The starting nanobody covered a mixed surface on a MarR-type helix-turn-helix protein from Bacilli: a helical face bearing acidic and hydrophobic side chains, and two loops beside it. All structures and outcomes here were computed, so the effects on binding, however reasonable, remain unmeasured predictions.

Target sequence: MTIENIRQFNRYYTRILGVFDKRVFNLDYSMIDMRILGEIARNKGTTANQLAKFMRMDRSYLSRIVNKLEKAGYILRENDPNDKRIFRLFLTDEGEALNRYIEEQSNKQILELLHSLETKEITQLETAMNTIETILGQVVPKEMEEN

Starting nanobody: QVQLQESGGGLVQAGGSLRLSCAASERTLIGYSVGWFRQGPGKEREFAAAIFGFSQRTYYADSVKGRFTISRDNDKNTVYLQMNSLKPDDTAVYYCAAARFGPLRYVVDESRYDYWGQGTQVTVSS

Residues are numbered sequentially along each chain, without an antibody scheme. At the outset, the binder's CDR2 lay against the target helix carrying D93, E94, A97, L98 and Y101. CDR1 reached target Y101 and the loop around D28, while CDR3 bridged that loop and the one containing A72 and G73. Each variant was built on, and compared with, the best design so far, called the incumbent.

## Variant 1: R27P, R100N, F101L

Combining R27P in CDR1 with R100N and F101L in CDR3 lowered predicted affinity. Both arginines had formed salt bridges with target D28, while F101 only grazed target A72. The variant had no reliable pose, so losing both bridges is a possible cause but cannot be separated from the other changes.

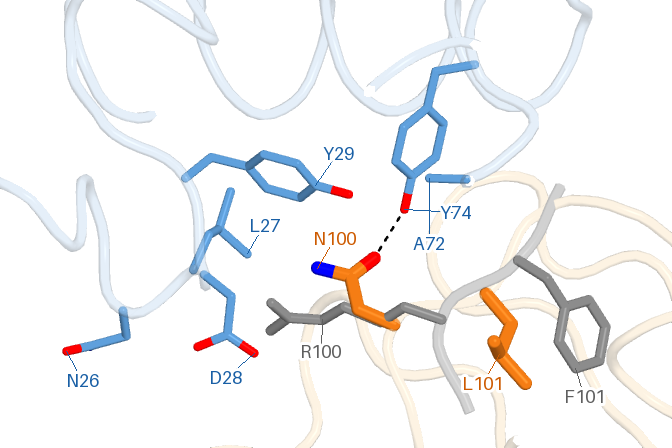
R100N and F101L near target D28, Y29 and A72, with old side chains gray, new ones orange and target residues blue. Only one of the repeated predictions is pictured each time, with dashes for its possible hydrogen bonds; the text follows the consensus of the predictions, so the two can differ.

## Variant 2: G31H

The calculation disfavored G31H in CDR1. The glycine had lightly touched target Y74, and the histidine variant could not be placed with confidence. There may have been no room for a ring, or the loop may have needed glycine's backbone freedom.

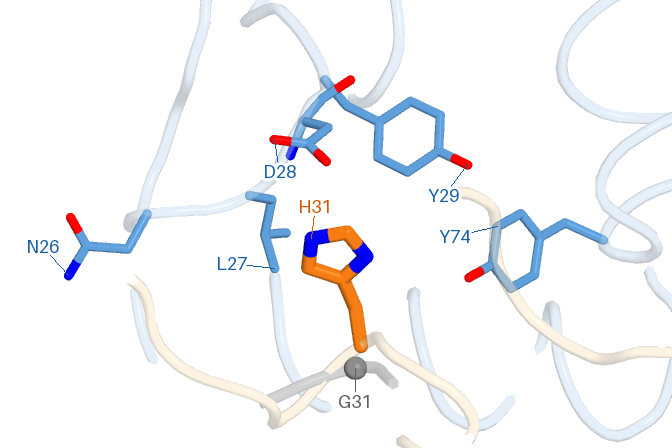
G31H near target L27, D28 and Y74.

## Variant 3: F52W, R100Y, Y106D

With F52W in CDR2 and R100Y and Y106D in CDR3, the design ranked lower. F52 had rested against target E94, R100 had contacted target L27 and D28, and Y106 had no consistent partner. No dependable pose emerged to distinguish the effects of added bulk and altered charge.

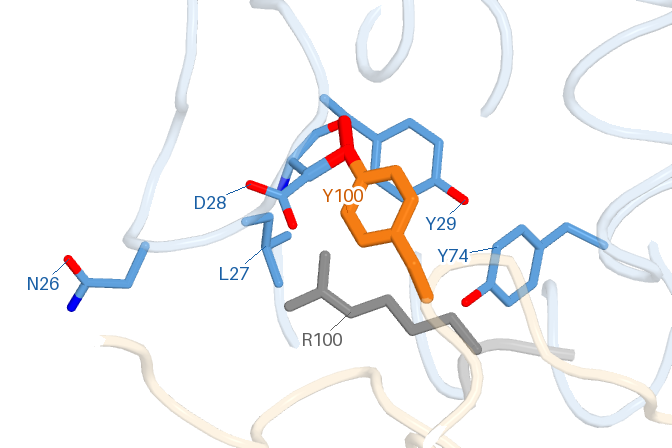
R100Y beside the target loop from N26 to Y29.

## Variant 4: F54L, R57K, F101I

F54L and R57K in CDR2, together with F101I in CDR3, were predicted to destabilize the complex. F54 had nestled among target L27, Y74, E94, A97, L98 and Y101, and R57 had paired with target D93. Leucine may have filled that hollow less well, but the pose was uncertain and no substitution was isolated.

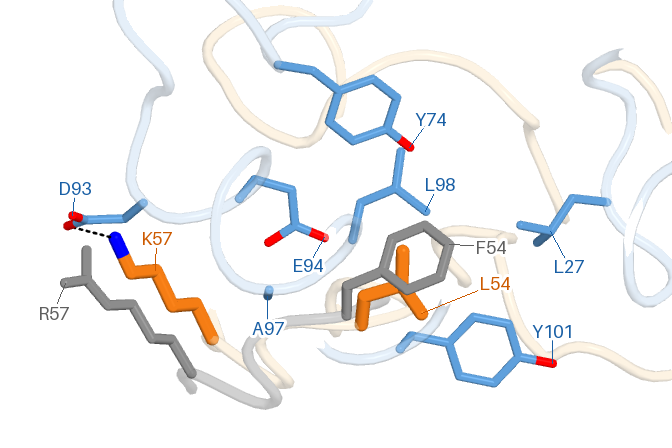
F54L and R57K with target L27, Y74, D93, E94, L98 and Y101.

## Variant 5: T28Y, S55R, Y106D

The modelled interface deteriorated with T28Y, S55R and Y106D, one in each CDR. Binder T28 had only brushed target N26, whereas S55 had hydrogen-bonded to target E94 through both backbone and side chain. Arginine could complement an acid yet be too long for this spot, though no trustworthy pose was available to check.

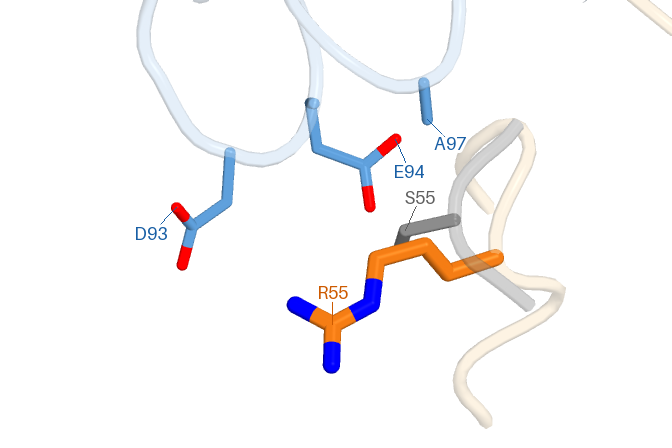
S55R near target D93, E94 and A97.

## Variant 6: P103A

P103A in CDR3 raised predicted affinity greatly and became the incumbent. Proline had packed against target G73, whereas alanine only skimmed A72 and G73. Elsewhere, binder Y106 gained a hydrogen bond to the backbone of target K71. Removing proline's constraint may have let CDR3 settle better, so that the benefit appeared away from the substitution.

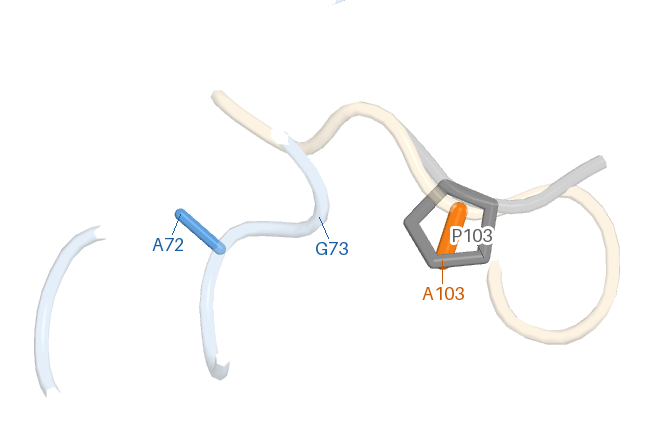
P103A beside target A72 and G73.

## Variant 7: F52L, S55T, R100N

F52L and S55T in CDR2, with R100N in CDR3, left the ranking essentially unchanged and were not kept. L52 still packed against target E94, and T55 added packing there while preserving serine's hydrogen bonds. N100 exchanged arginine's contacts with target N26, L27 and D28 for a hydrogen bond to the D28 backbone and contacts with Y29.

CDR1 gained contacts with target N26, but binder F54 lost its packing on target Y74, and R57 its salt bridge to D93. Gains and losses may have cancelled.

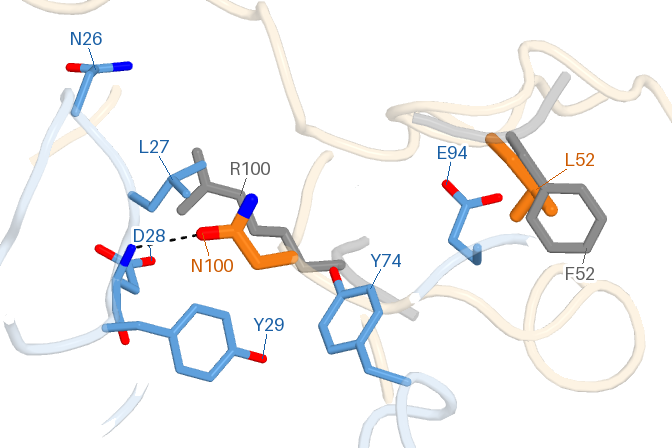
R100N and F52L with target D28, Y29 and E94.

## Variant 8: G53S

On its own, G53S in CDR2 ranked lower. Glycine's backbone hydrogen bond to target E94 disappeared, and serine made only marginal contact with target Y74. Binder R100 gained packing against target D28, but serine had apparently given up a local interaction without supplying a useful replacement.

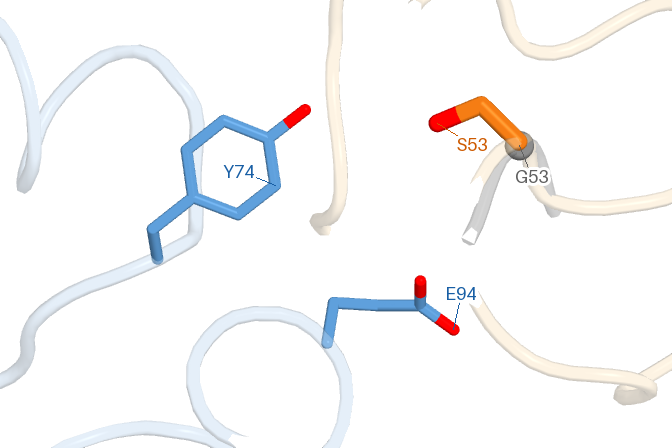
G53S near target Y74 and E94.

## Variant 9: F52L, G53P, R100N

The calculation strongly favored F52L, G53P and R100N, and all three were carried forward. L52 kept its contact with target E94. Proline, like serine, gave up the backbone hydrogen bond at position 53, but it packed against E94 and may have stiffened CDR2. N100 lay against target Y29, and binder Y32 gained a hydrogen bond to target D28, arginine's former partner.

The contrast with variant 7 suggests that proline mattered, although that variant also carried S55T and G53P was never tested alone.

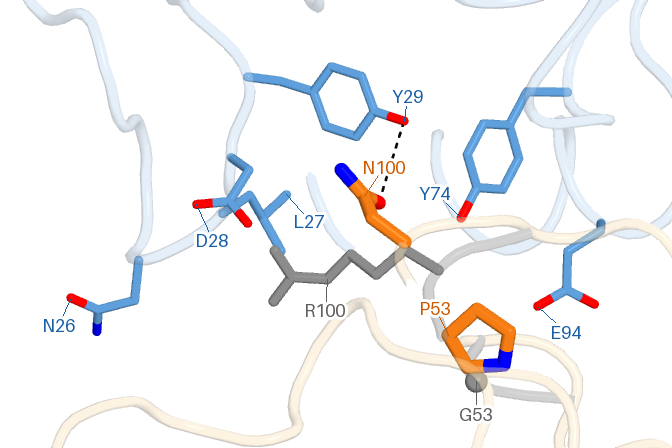
R100N and G53P with target D28, Y29, Y74 and E94.

## Variant 10: I30M

Predicted affinity hardly moved with I30M in CDR1, and the incumbent stayed. Both side chains packed against target Y101, whose ring seemed to accept a branched or an unbranched hydrophobic partner.

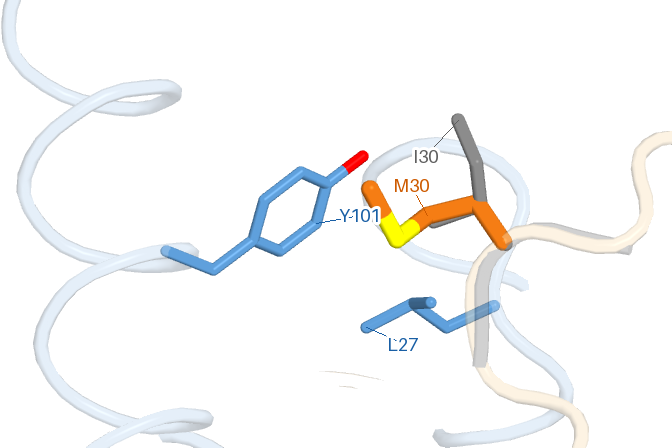
I30M near target L27 and Y101.

## Variant 11: N100R

Restoring the CDR3 arginine through N100R was predicted to destabilize the complex. The salt bridge to target D28 returned, but packing on target Y29 and the hydrogen bond from binder Y32 to D28 were lost. Asparagine was therefore preferred in this background, perhaps because it left D28 accessible to Y32. An extra salt bridge need not repay the contacts it displaces.

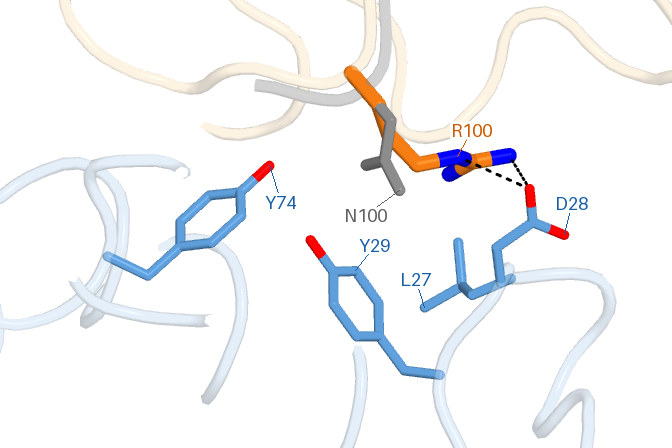
N100R beside target D28 and Y29.

## Variant 12: R27K

R27K in CDR1 made no appreciable difference to the ranking and was not adopted. Lysine reproduced both the salt bridge to target D28 and the proximity to positively charged target R23, so attraction and repulsion probably stayed in similar balance.

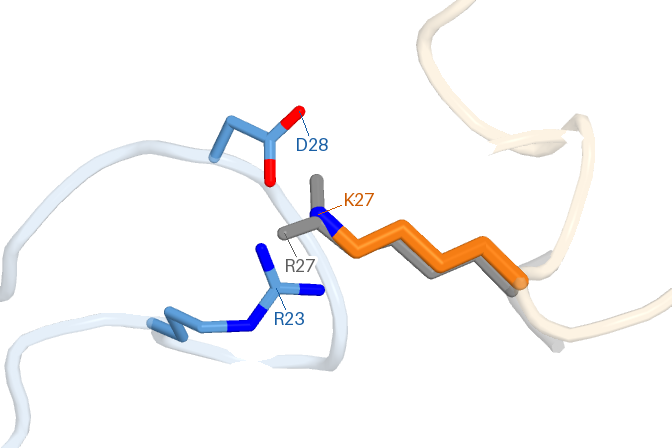
R27K with target R23 and D28.

## Variant 13: F54V

Predicted affinity fell sharply with F54V in CDR2. Valine still touched target A97, L98 and Y101, but no longer reached L27 or Y74. Target E94 also lost its hydrogen bonds with binder residues 54 and 55 and its packing with P53. New contacts, from binder T28 to target N26 and from R57 to E94, did not compensate. The phenyl ring appeared both to fill the hollow and to position the neighboring backbone.

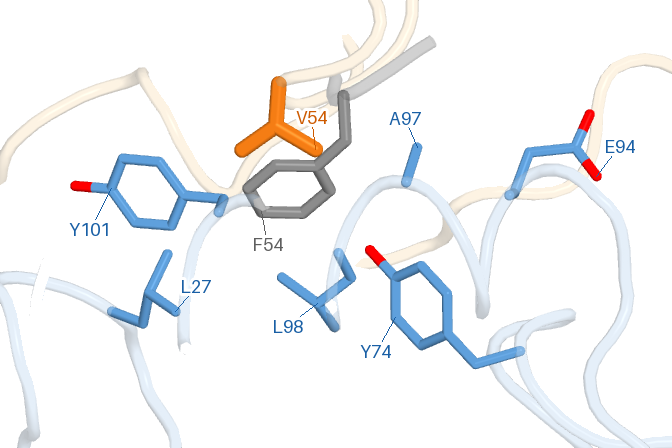
F54V among target L27, Y74, E94, A97, L98 and Y101.

## Variant 14: R57Y

R57Y in CDR2 was disfavored by the calculation. By this stage arginine only brushed target D93; tyrosine found no lasting partner, while binder T28 gained packing on target N26. These contacts explain little, though a positive charge near the acidic helix may have helped at a distance.

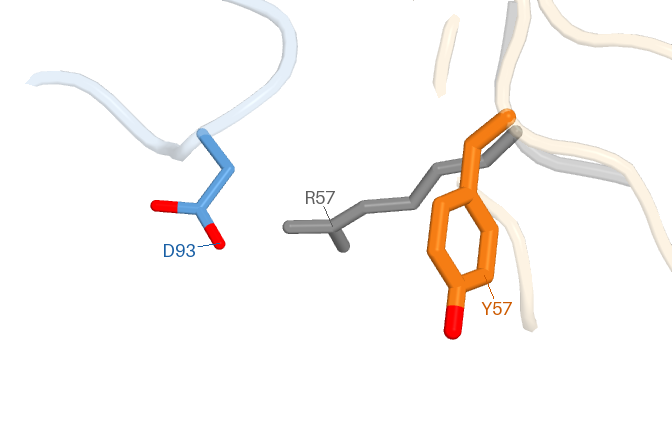
R57Y near target D93.

## Variant 15: N100R, L104P, S111D

Three CDR3 substitutions, N100R, L104P and S111D, gave a lower ranking. Arginine again paired with target D28 at the expense of the Y29 contact and binder Y32's hydrogen bond. Positions 104 and 111 had no persistent target contact before or after, yet binder Y106 lost its bond to target K71. Since N100R alone had already been disfavored, the effects of the other two remained unclear.

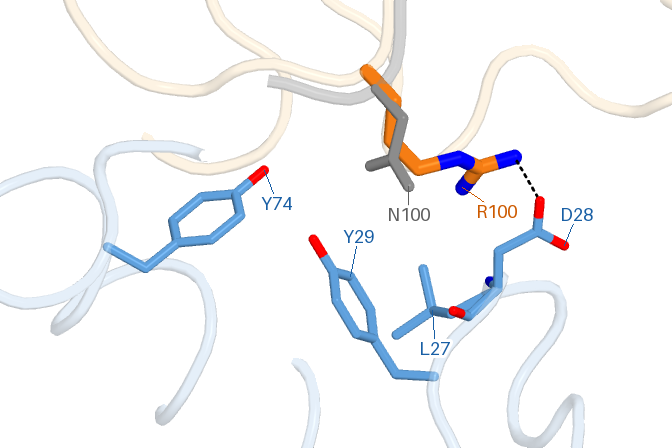
N100R with target L27, D28, Y29 and Y74.

## Variant 16: I30M, S55T, F101W

The modelled interface improved with I30M, S55T and F101W, one in each CDR, and all were retained. M30 still packed against target Y101, and W101 against target A72, as phenylalanine had in the incumbent. T55 kept both hydrogen bonds to target E94 and added packing, plausibly through its methyl group. I30M had been neutral alone, which points toward the other two or their combination without crediting either.

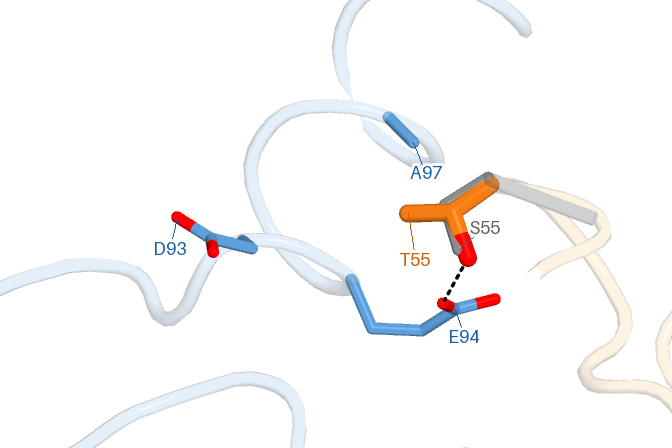
S55T near target D93, E94 and A97.

## What the target wants from a binder

Variant 16 was the best design overall, with a confidently modelled interface and a far higher ranking than the start. It carried I30M, F52L, G53P, S55T, R100N, F101W and P103A.

Final nanobody: QVQLQESGGGLVQAGGSLRLSCAASERTLMGYSVGWFRQGPGKEREFAAAILPFTQRTYYADSVKGRFTISRDNDKNTVYLQMNSLKPDDTAVYYCAAANWGALRYVVDESRYDYWGQGTQVTVSS

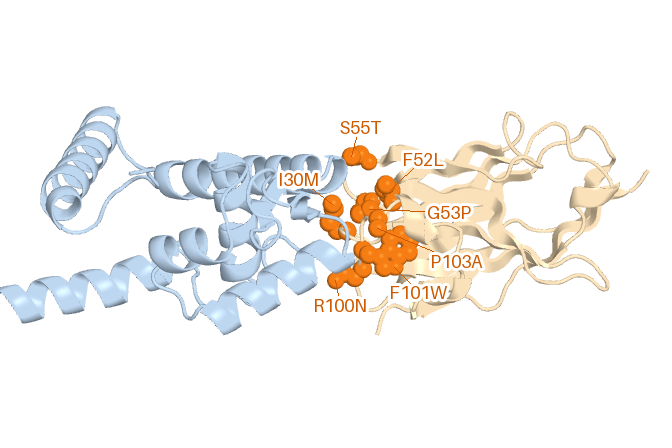
The final complex, with the target pale blue, the binder pale orange and side chains that differ from the start as orange spheres.

The predictions favor a CDR2 anchor, with the aromatic ring of binder F54 among target L27, Y74, A97, L98 and Y101. Around it, they favor packing on target E94 from L52 and P53, and a small hydroxyl side chain at 55 to hydrogen-bond with that acid. Target Y101 accepts either isoleucine or methionine from binder position 30.

At the target loops, the calculation prefers binder N100 against Y29, with Y32 bonding to D28. It also favors alanine over proline at 103, in a CDR3 where an aromatic at 101 and the G102 backbone meet target A72, and Y106 reaches the K71 backbone.

Above all, the predictions argue against shrinking F54 to valine. They also disfavor histidine at 31, serine at 53, tyrosine in place of R57, and arginine at 100 once Y32 engages target D28.